Client: The binder covers a patch of beta strands and neighboring helices on a bacterial glycosyltransferase 2-like domain-containing protein. How does it sit there?

The target sequence is: MMPKIDVIIPVFNRPELVKEAIQSVLDQTYPNVEIIVVNDGSTDNTSAVLDSFHKKIRVIHQKNKGVSAARNTGIANSNAPWIAFLDSDDIWLPEKLSLQMAFLEKHPQAEICQTEEIWMKAGKRLFPKKNTKNDPE

The starting minibinder, 66 residues long, is: MKYKNFLMRLHSKVLYEEKGDYIYLYVKDGNKIKVYKIPLDGDFAVLVSEEDGNLSVEEVQKKFQQ

Folding the sequences together gives this model.
Amino acid sequence: MMPKIDVIIPVFNRPELVKEAIQSVLDQTYPNVEIIVVNDGSTDNTSAVLDSFHKKIRVIHQKNKGVSAARNTGIANSNAPWIAFLDSDDIWLPEKLSLQMAFLEKHPQAEICQTEEIWMKAGKRLFPKKNTKNDPE
Amino acid sequence: MKYKNFLMRLHSKVLYEEKGDYIYLYVKDGNKIKVYKIPLDGDFAVLVSEEDGNLSVEEVQKKFQQ
Repeated sequence: MMPKIDVIIPVFNRPELVKEAIQSVLDQTYPNVEIIVVNDGSTDNTSAVLDSFHKKIRVIHQKNKGVSAARNTGIANSNAPWIAFLDSDDIWLPEKLSLQMAFLEKHPQAEICQTEEIWMKAGKRLFPKKNTKNDPE
Repeated sequence: MKYKNFLMRLHSKVLYEEKGDYIYLYVKDGNKIKVYKIPLDGDFAVLVSEEDGNLSVEEVQKKFQQ
């Protein structure tokens, strides 16, 4: 059984970046994923971009309260065994969740997996893995 | 360069807080409240406290901030 992961994406005024972030989750090789976007009171066309994903994502709208409040909103509306956070200005490589879940299957006592797996954001360098387990490439 | 992206097991109550250079997660796990401290610079989470489970995650947050 592949446990469900709820991916929480807080967003405020990032229509183009959140689109890329959402797409990177849709492109994950791990299949059992739901995307929960928390729109933290955006004032630009971010809502229209979110609407264009239709049923591929779940959107929760709130007044602007900041990223911590938006993440807590996502947590409160999650019921999967696992949650993951993705900032609206980040992108995951397609294998990120599959590799993290394979690692967690080998370490059943682990509560948090924080890997320096490669993620791309405009103009930023990649970080090497540090203290989470590498699984086979 | 701070990175805040992580995957965690969902428990019945979780409270997320960014404070200073850290993320704090207040997690109700059975009859305990666990507090994880995660540096924003990309190091790993450290369990820094286990509190009595009769408190709420919000009550532990207040206690830990003082």

Consultant: Its first strand forms backbone hydrogen bonds with target I83 and F85 on one side and E111 and C113 on the other. Its second strand lies against the target helix carrying R71 and I75. All the structures and binding effects we discuss are computed, not measured.

Client: How would binding shift with L to F at position 10 and F to D at position 44?

Consultant: It is predicted to strengthen, so this variant becomes the parent, the design that further mutations build on. In the binder's loop, F10 keeps the backbone bond to target P81 and trades contacts with N79 and A80 for I75 and W82. The ring may suit those greasier neighbors, though its effect isn't isolated. Binder position 44 only grazes target Q114 either way.

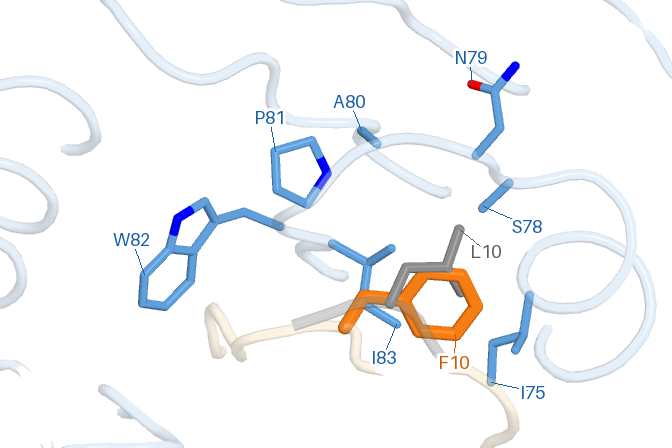
L to F at position 10, with the old side chain gray, the new one orange, and target residues including I75, W82 and I83 blue. Dashes in these pictures mark polar contacts in a single prediction; some don't hold up in repeat predictions, and the text doesn't count them.

Client: Tell me plainly whether N to A at position 5, V to Q at position 14 and A to T at position 45 help or harm.

Consultant: They harm predicted binding greatly, leaving no reliable bound structure. In the parent, N5 hydrogen-bonds to target D90 and the D87 backbone, V14 rests on target I75, and the A45 backbone bonds to target Q114. Losing the asparagine's amide or putting a polar group against I75 could each be costly.

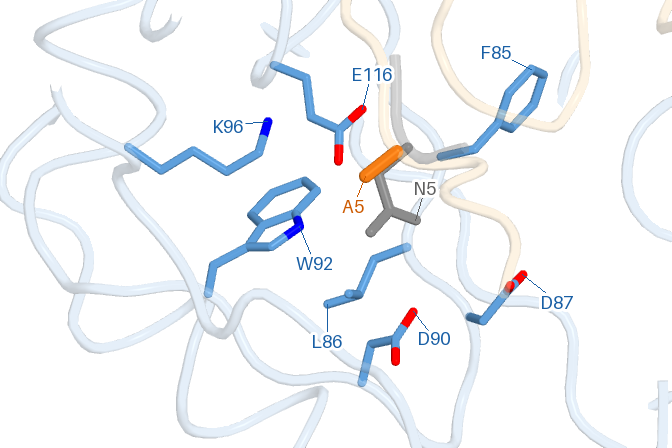
N to A at position 5, with target L86, D87 and D90.

Client: Does binding survive L to Q at position 7 and M to Q at position 8 intact?

Consultant: No, it is expected to weaken sharply, and the binder can't be placed with confidence. On the parent's first strand, L7 nestles among target I5, W82, A84, Q100, M101 and L104, while M8 meets target I83 and I112. Glutamines probably give up water there without finding good hydrogen-bond partners.

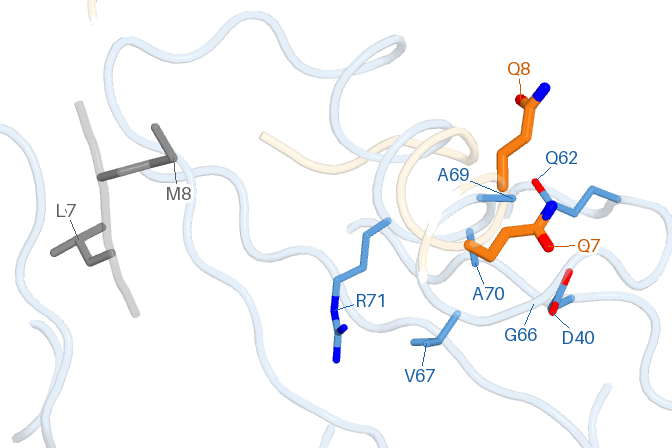
L to Q at position 7 and M to Q at position 8, overlaid on the parent's pose, with target V67, A70 and R71.

Client: If I drop R to M at position 9 with G to Q at position 42 from the panel, do I miss a better binder?

Consultant: No, drop it; computed binding falls steeply, with no dependable placement. The parent's R9 lies against target W82 and E111 and hydrogen-bonds to the P108 backbone, which methionine's side chain cannot do. Binder G42 hardly reaches target Q114, but its loop may need glycine's flexibility.

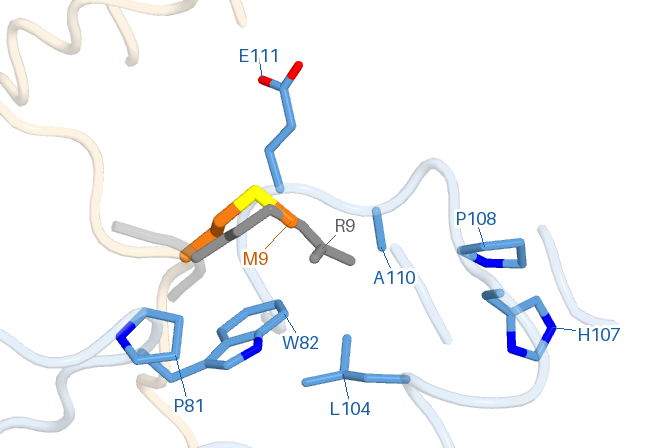
R to M at position 9, with target W82, P108 and E111.

Client: What happens to binding with L to H at position 7 and A to S at position 45?

Consultant: It is predicted to weaken greatly, and no convincing complex emerges. Histidine brings a polar ring to the hydrophobic site that binder L7 fills beside target W82, a plausible mismatch. The serine alters a binder loop that bonds to target Q114, so it may contribute too.

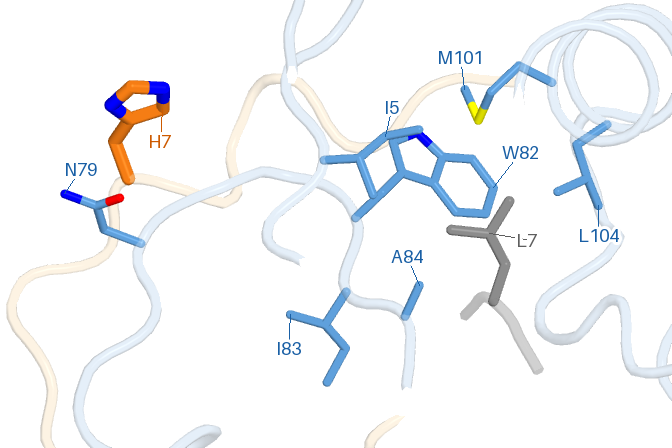
L to H at position 7, overlaid on the parent's pose, with target W82, A84 and M101.

Client: Do L to H at position 15, E to S at position 18 and D to E at position 44 help or harm?

Consultant: They harm modelled binding severely, leaving the binder's position uncertain. On the parent's second strand, E18 forms a salt bridge with target R71 that short, neutral serine cannot replace. That seems the likeliest cost, since binder L15 and D44 only brush the target.

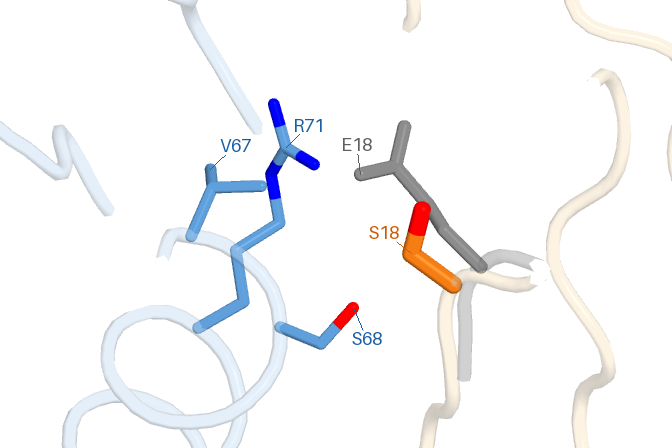
E to S at position 18, overlaid on the parent's pose, with target V67, S68 and R71.

Client: Does binding hold up under L to T at position 15, Y to L at position 16 and D to E at position 44?

Consultant: No, the prediction is far weaker, without a trustworthy complex. The parent's Y16 lies against target S68 and R71 and hydrogen-bonds to R71. Leucine has neither the broad ring nor the hydroxyl, which may matter more than the two peripheral mutations.

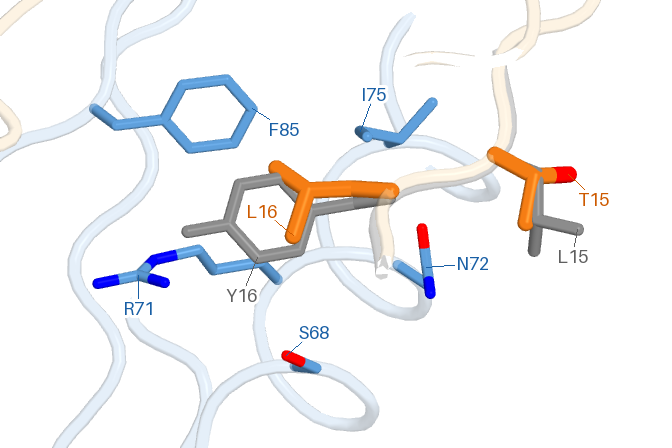
Y to L at position 16 and L to T at position 15, with target S68, R71 and N72.

Client: Would skipping L to I at position 7, D to F at position 44 and V to L at position 57 mean missing a better binder?

Consultant: No, it is predicted to bind about the same, so the parent stays. Binder I7 still touches target I5, W82, A84 and Q100, giving up M101 and L104 while adding packing against C113. The site apparently accepts another aliphatic shape. Binder F44 and L57 make no lasting target contact.

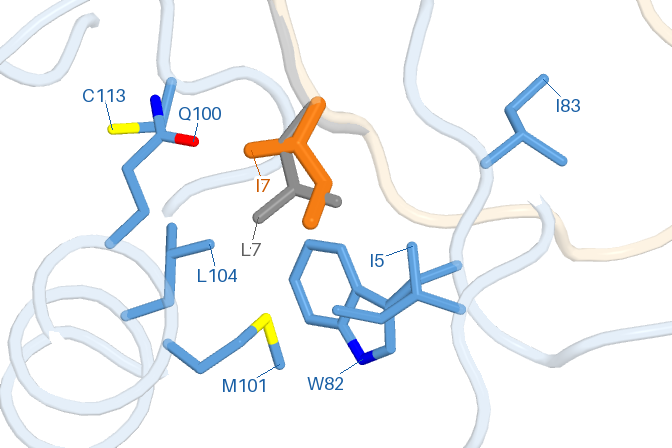
L to I at position 7, with target I5, W82, Q100 and C113.

Client: How would binding respond to K to Y at position 4, N to D at position 5 and R to W at position 9?

Consultant: It is expected to weaken drastically, with no settled binding mode. Binder N5 hydrogen-bonds to target D90, which an aspartate might repel, and tryptophan is unlikely to reproduce binder R9's bond to the target P108 backbone. The parent's K4 has no consistent contact to lose.

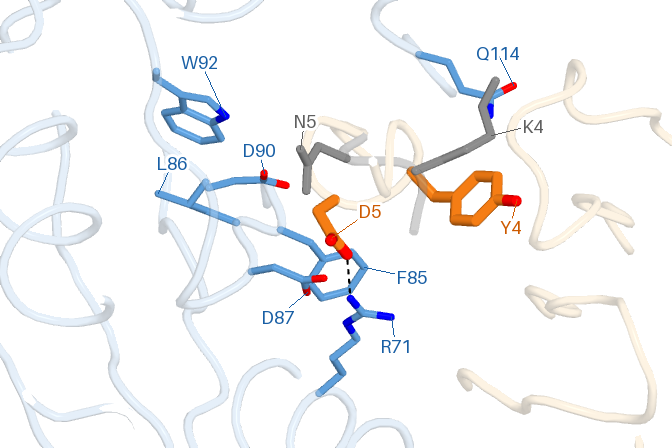
N to D at position 5 and K to Y at position 4, with target R71, D87 and D90.

Client: Plainly, do K to Q at position 2, M to N at position 8 and L to Y at position 15 help or harm?

Consultant: They do great harm to predicted binding, and the complex becomes uncertain. Binder K2 and L15 only skim the target, so suspicion falls on position 8. Asparagine, like glutamine earlier, puts a polar amide where methionine covers target I83 and I112.

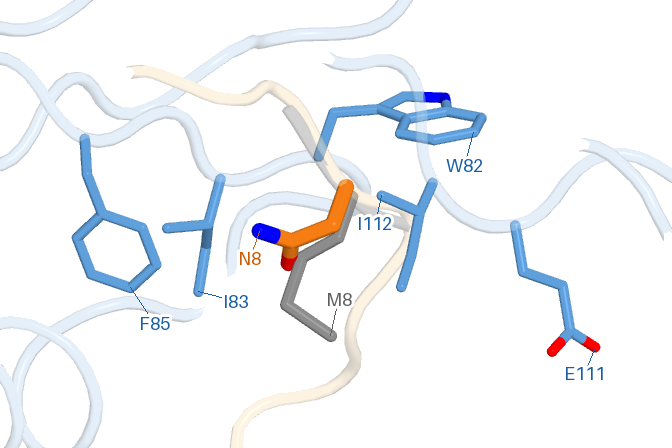
M to N at position 8, with target I83, F85 and I112.

Client: Does binding survive L to R at position 7 and K to P at position 34?

Consultant: No, it is computed to be far weaker, with no credible placement. Arginine would push a charge into binder L7's hydrophobic site by target W82 and A84. Binder K34 has no stable target contact, but proline could disrupt the fourth strand where it sits.

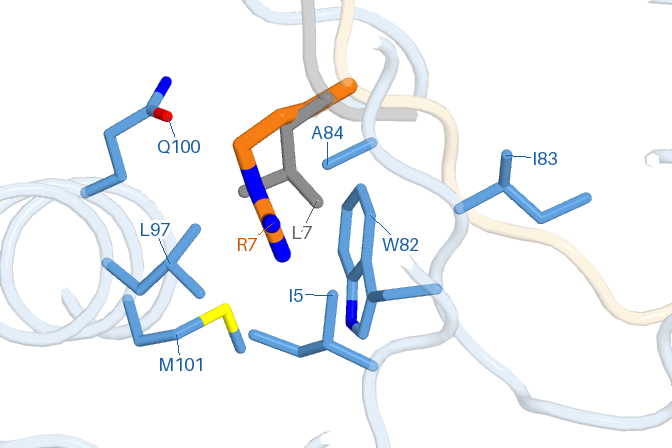
L to R at position 7, with target W82, A84 and Q100.

Client: I'm tempted to drop L to V at position 7 with D to E at position 43. Would I miss a better binder?

Consultant: Yes, keep it; predicted binding improves, and it becomes the parent. Binder V7 touches fewer residues than leucine but retains target W82, A84, Q100 and the backbone bond to C113. Valine's preference for strands may help. Binder E43 loses a backbone bond to target Q114, while elsewhere binder R9 gains a salt bridge with target E111 and binder N5 loses contacts with target L86 and D87. These mixed changes don't single out a cause.

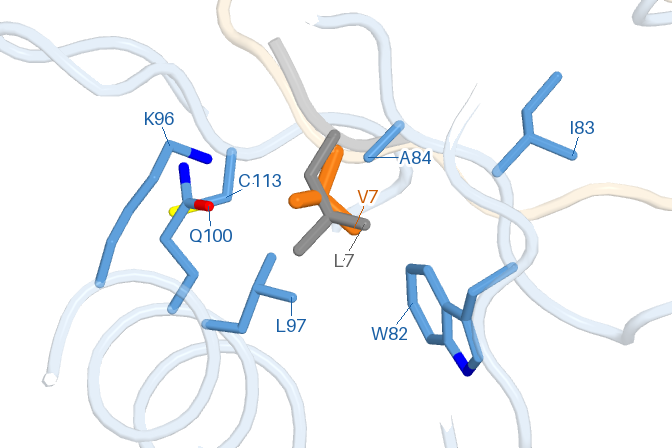
L to V at position 7, with target W82, A84, Q100 and C113.

Client: How would binding shift with F to Y at position 6 and E to I at position 18?

Consultant: It is predicted to drop sharply, leaving no reliable pose. Binder F6 sits against target F85, I112 and Q114, where an added hydroxyl may fit poorly. Isoleucine also removes binder E18's salt bridge with target R71. Either could be responsible.

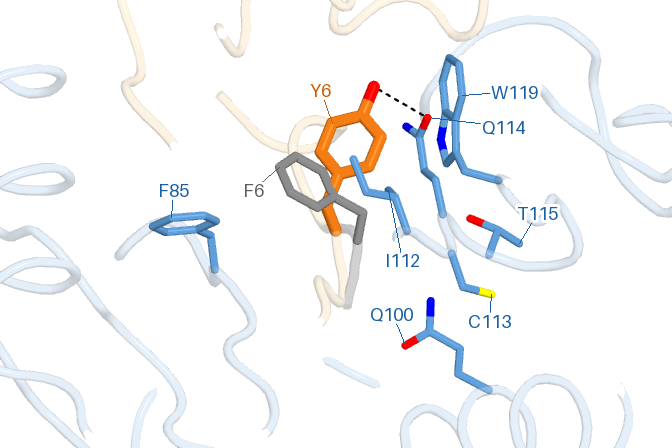
F to Y at position 6, with target F85, I112 and Q114.

Client: Tell me whether M to I at position 8, H to R at position 11 and V to I at position 14 help or harm.

Consultant: They help modelled binding, and all three pass into the parent. Binder I8 keeps the backbone bond to target I83 while its packing shifts from I83 to I112. Binder R11 turns histidine's hydrogen bond with target E111 into a salt bridge, and binder I14 stays on target I75. Charge pairing and strand-friendly hydrophobic residues could both contribute.

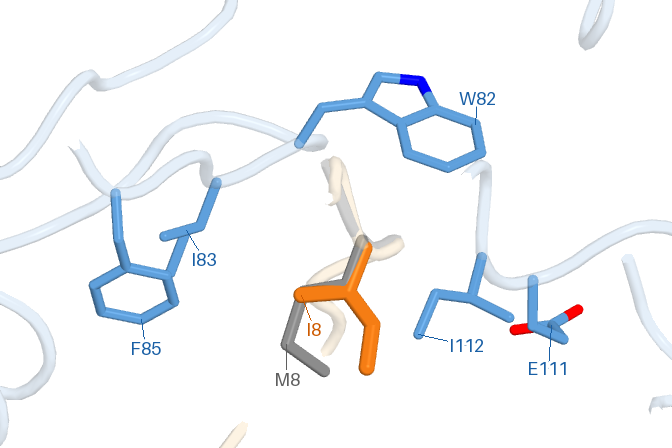
M to I at position 8, with target I83, F85 and I112.

Client: Does binding stay intact with V to I at position 48, V to P at position 57 and Q to N at position 65?

Consultant: Yes, and it is predicted to improve, making this the parent. Position 48 is in the binder's fifth strand and the others are in its helix, all without persistent target contact before or after. Binder Y36 gains packing against target I112, but the contacts don't really explain the result.

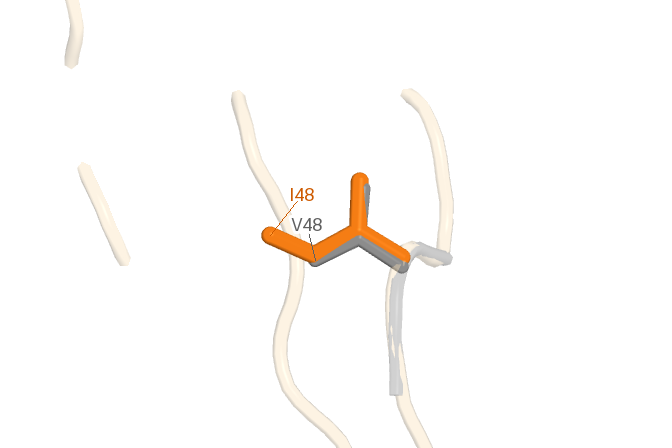
V to I at position 48, with no target residue near enough to draw.

Client: Would leaving out D to E at position 44 with A to S at position 45 cost me a better binder?

Consultant: No, expected binding declines, so the parent stands. Binder S45 keeps the backbone bond to target Q114 and even adds a second hydrogen bond. Meanwhile, binder E44 loses a faint contact with target K133, and binder K4 stops packing against target R71. The cause is unclear, but an extra hydrogen bond doesn't guarantee a gain.

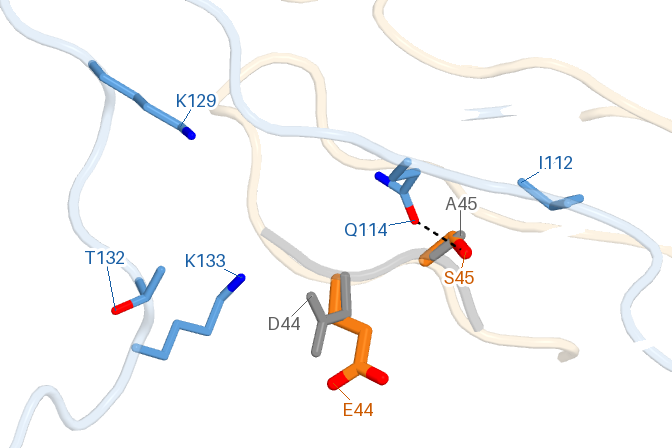
D to E at position 44 and A to S at position 45, with target Q114 and K133.

Client: How would binding change with R to N at position 9, R to I at position 11 and Y to K at position 16?

Consultant: It is predicted to weaken greatly, with no well-defined complex. The variant removes binder R9, which lies along target W82 and E111, and binder R11's salt bridge to E111. Lysine also replaces binder Y16's ring with a positive charge beside target R71, where repulsion is plausible.

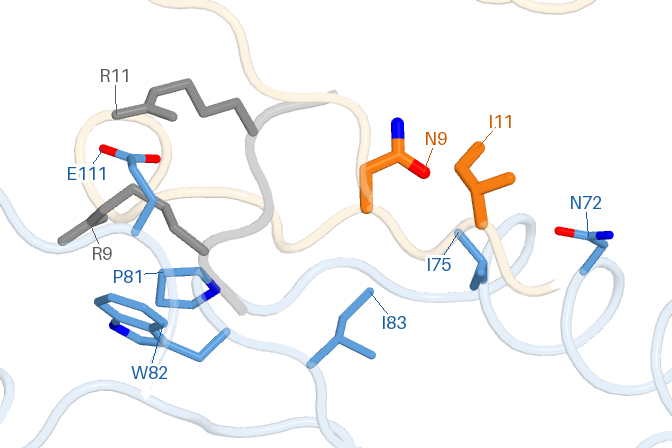
R to N at position 9 and R to I at position 11, overlaid on the parent's pose, with target P81, W82 and E111.

Client: Which design comes out best overall?

Consultant: The current parent, whose predicted binding is far better than the starting design's and whose interface is modelled with confidence. It carries V7, I8, F10, R11, I14, E43, D44, I48, P57 and N65.

Its sequence is: MKYKNFVIRFRSKILYEEKGDYIYLYVKDGNKIKVYKIPLDGEDAVLISEEDGNLSPEEVQKKFNQ

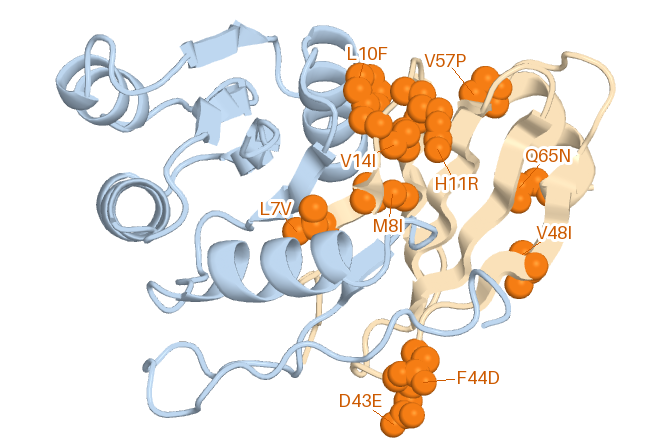
The whole final complex, with the target pale blue, the binder pale orange, and side chains that differ from the start as orange spheres.

Client: So what does this target want from a binder?

Consultant: The predictions favor a strand whose backbone bonds to target I83, E111 and C113, with hydrophobic side chains at binder positions 6 to 8. That means phenylalanine at 6 against target F85, a compact aliphatic residue at 7 by target W82, and isoleucine at 8 over target I83 and I112. Binder F10 and I14 extend the nonpolar cover to target I75.

Around that core, they favor arginines at binder positions 9 and 11 beside target E111, and tyrosine at 16 and glutamate at 18 against target R71. Binder N5 supplies hydrogen bonding, now to target W92 and Q100, and the backbone of binder A45 holds target Q114.

They disfavor polar or charged residues at binder positions 7 and 8, replacement of N5, R9, Y16 or E18, and serine or threonine at 45. Every variant combines mutations, so each of these single-position preferences remains an inference.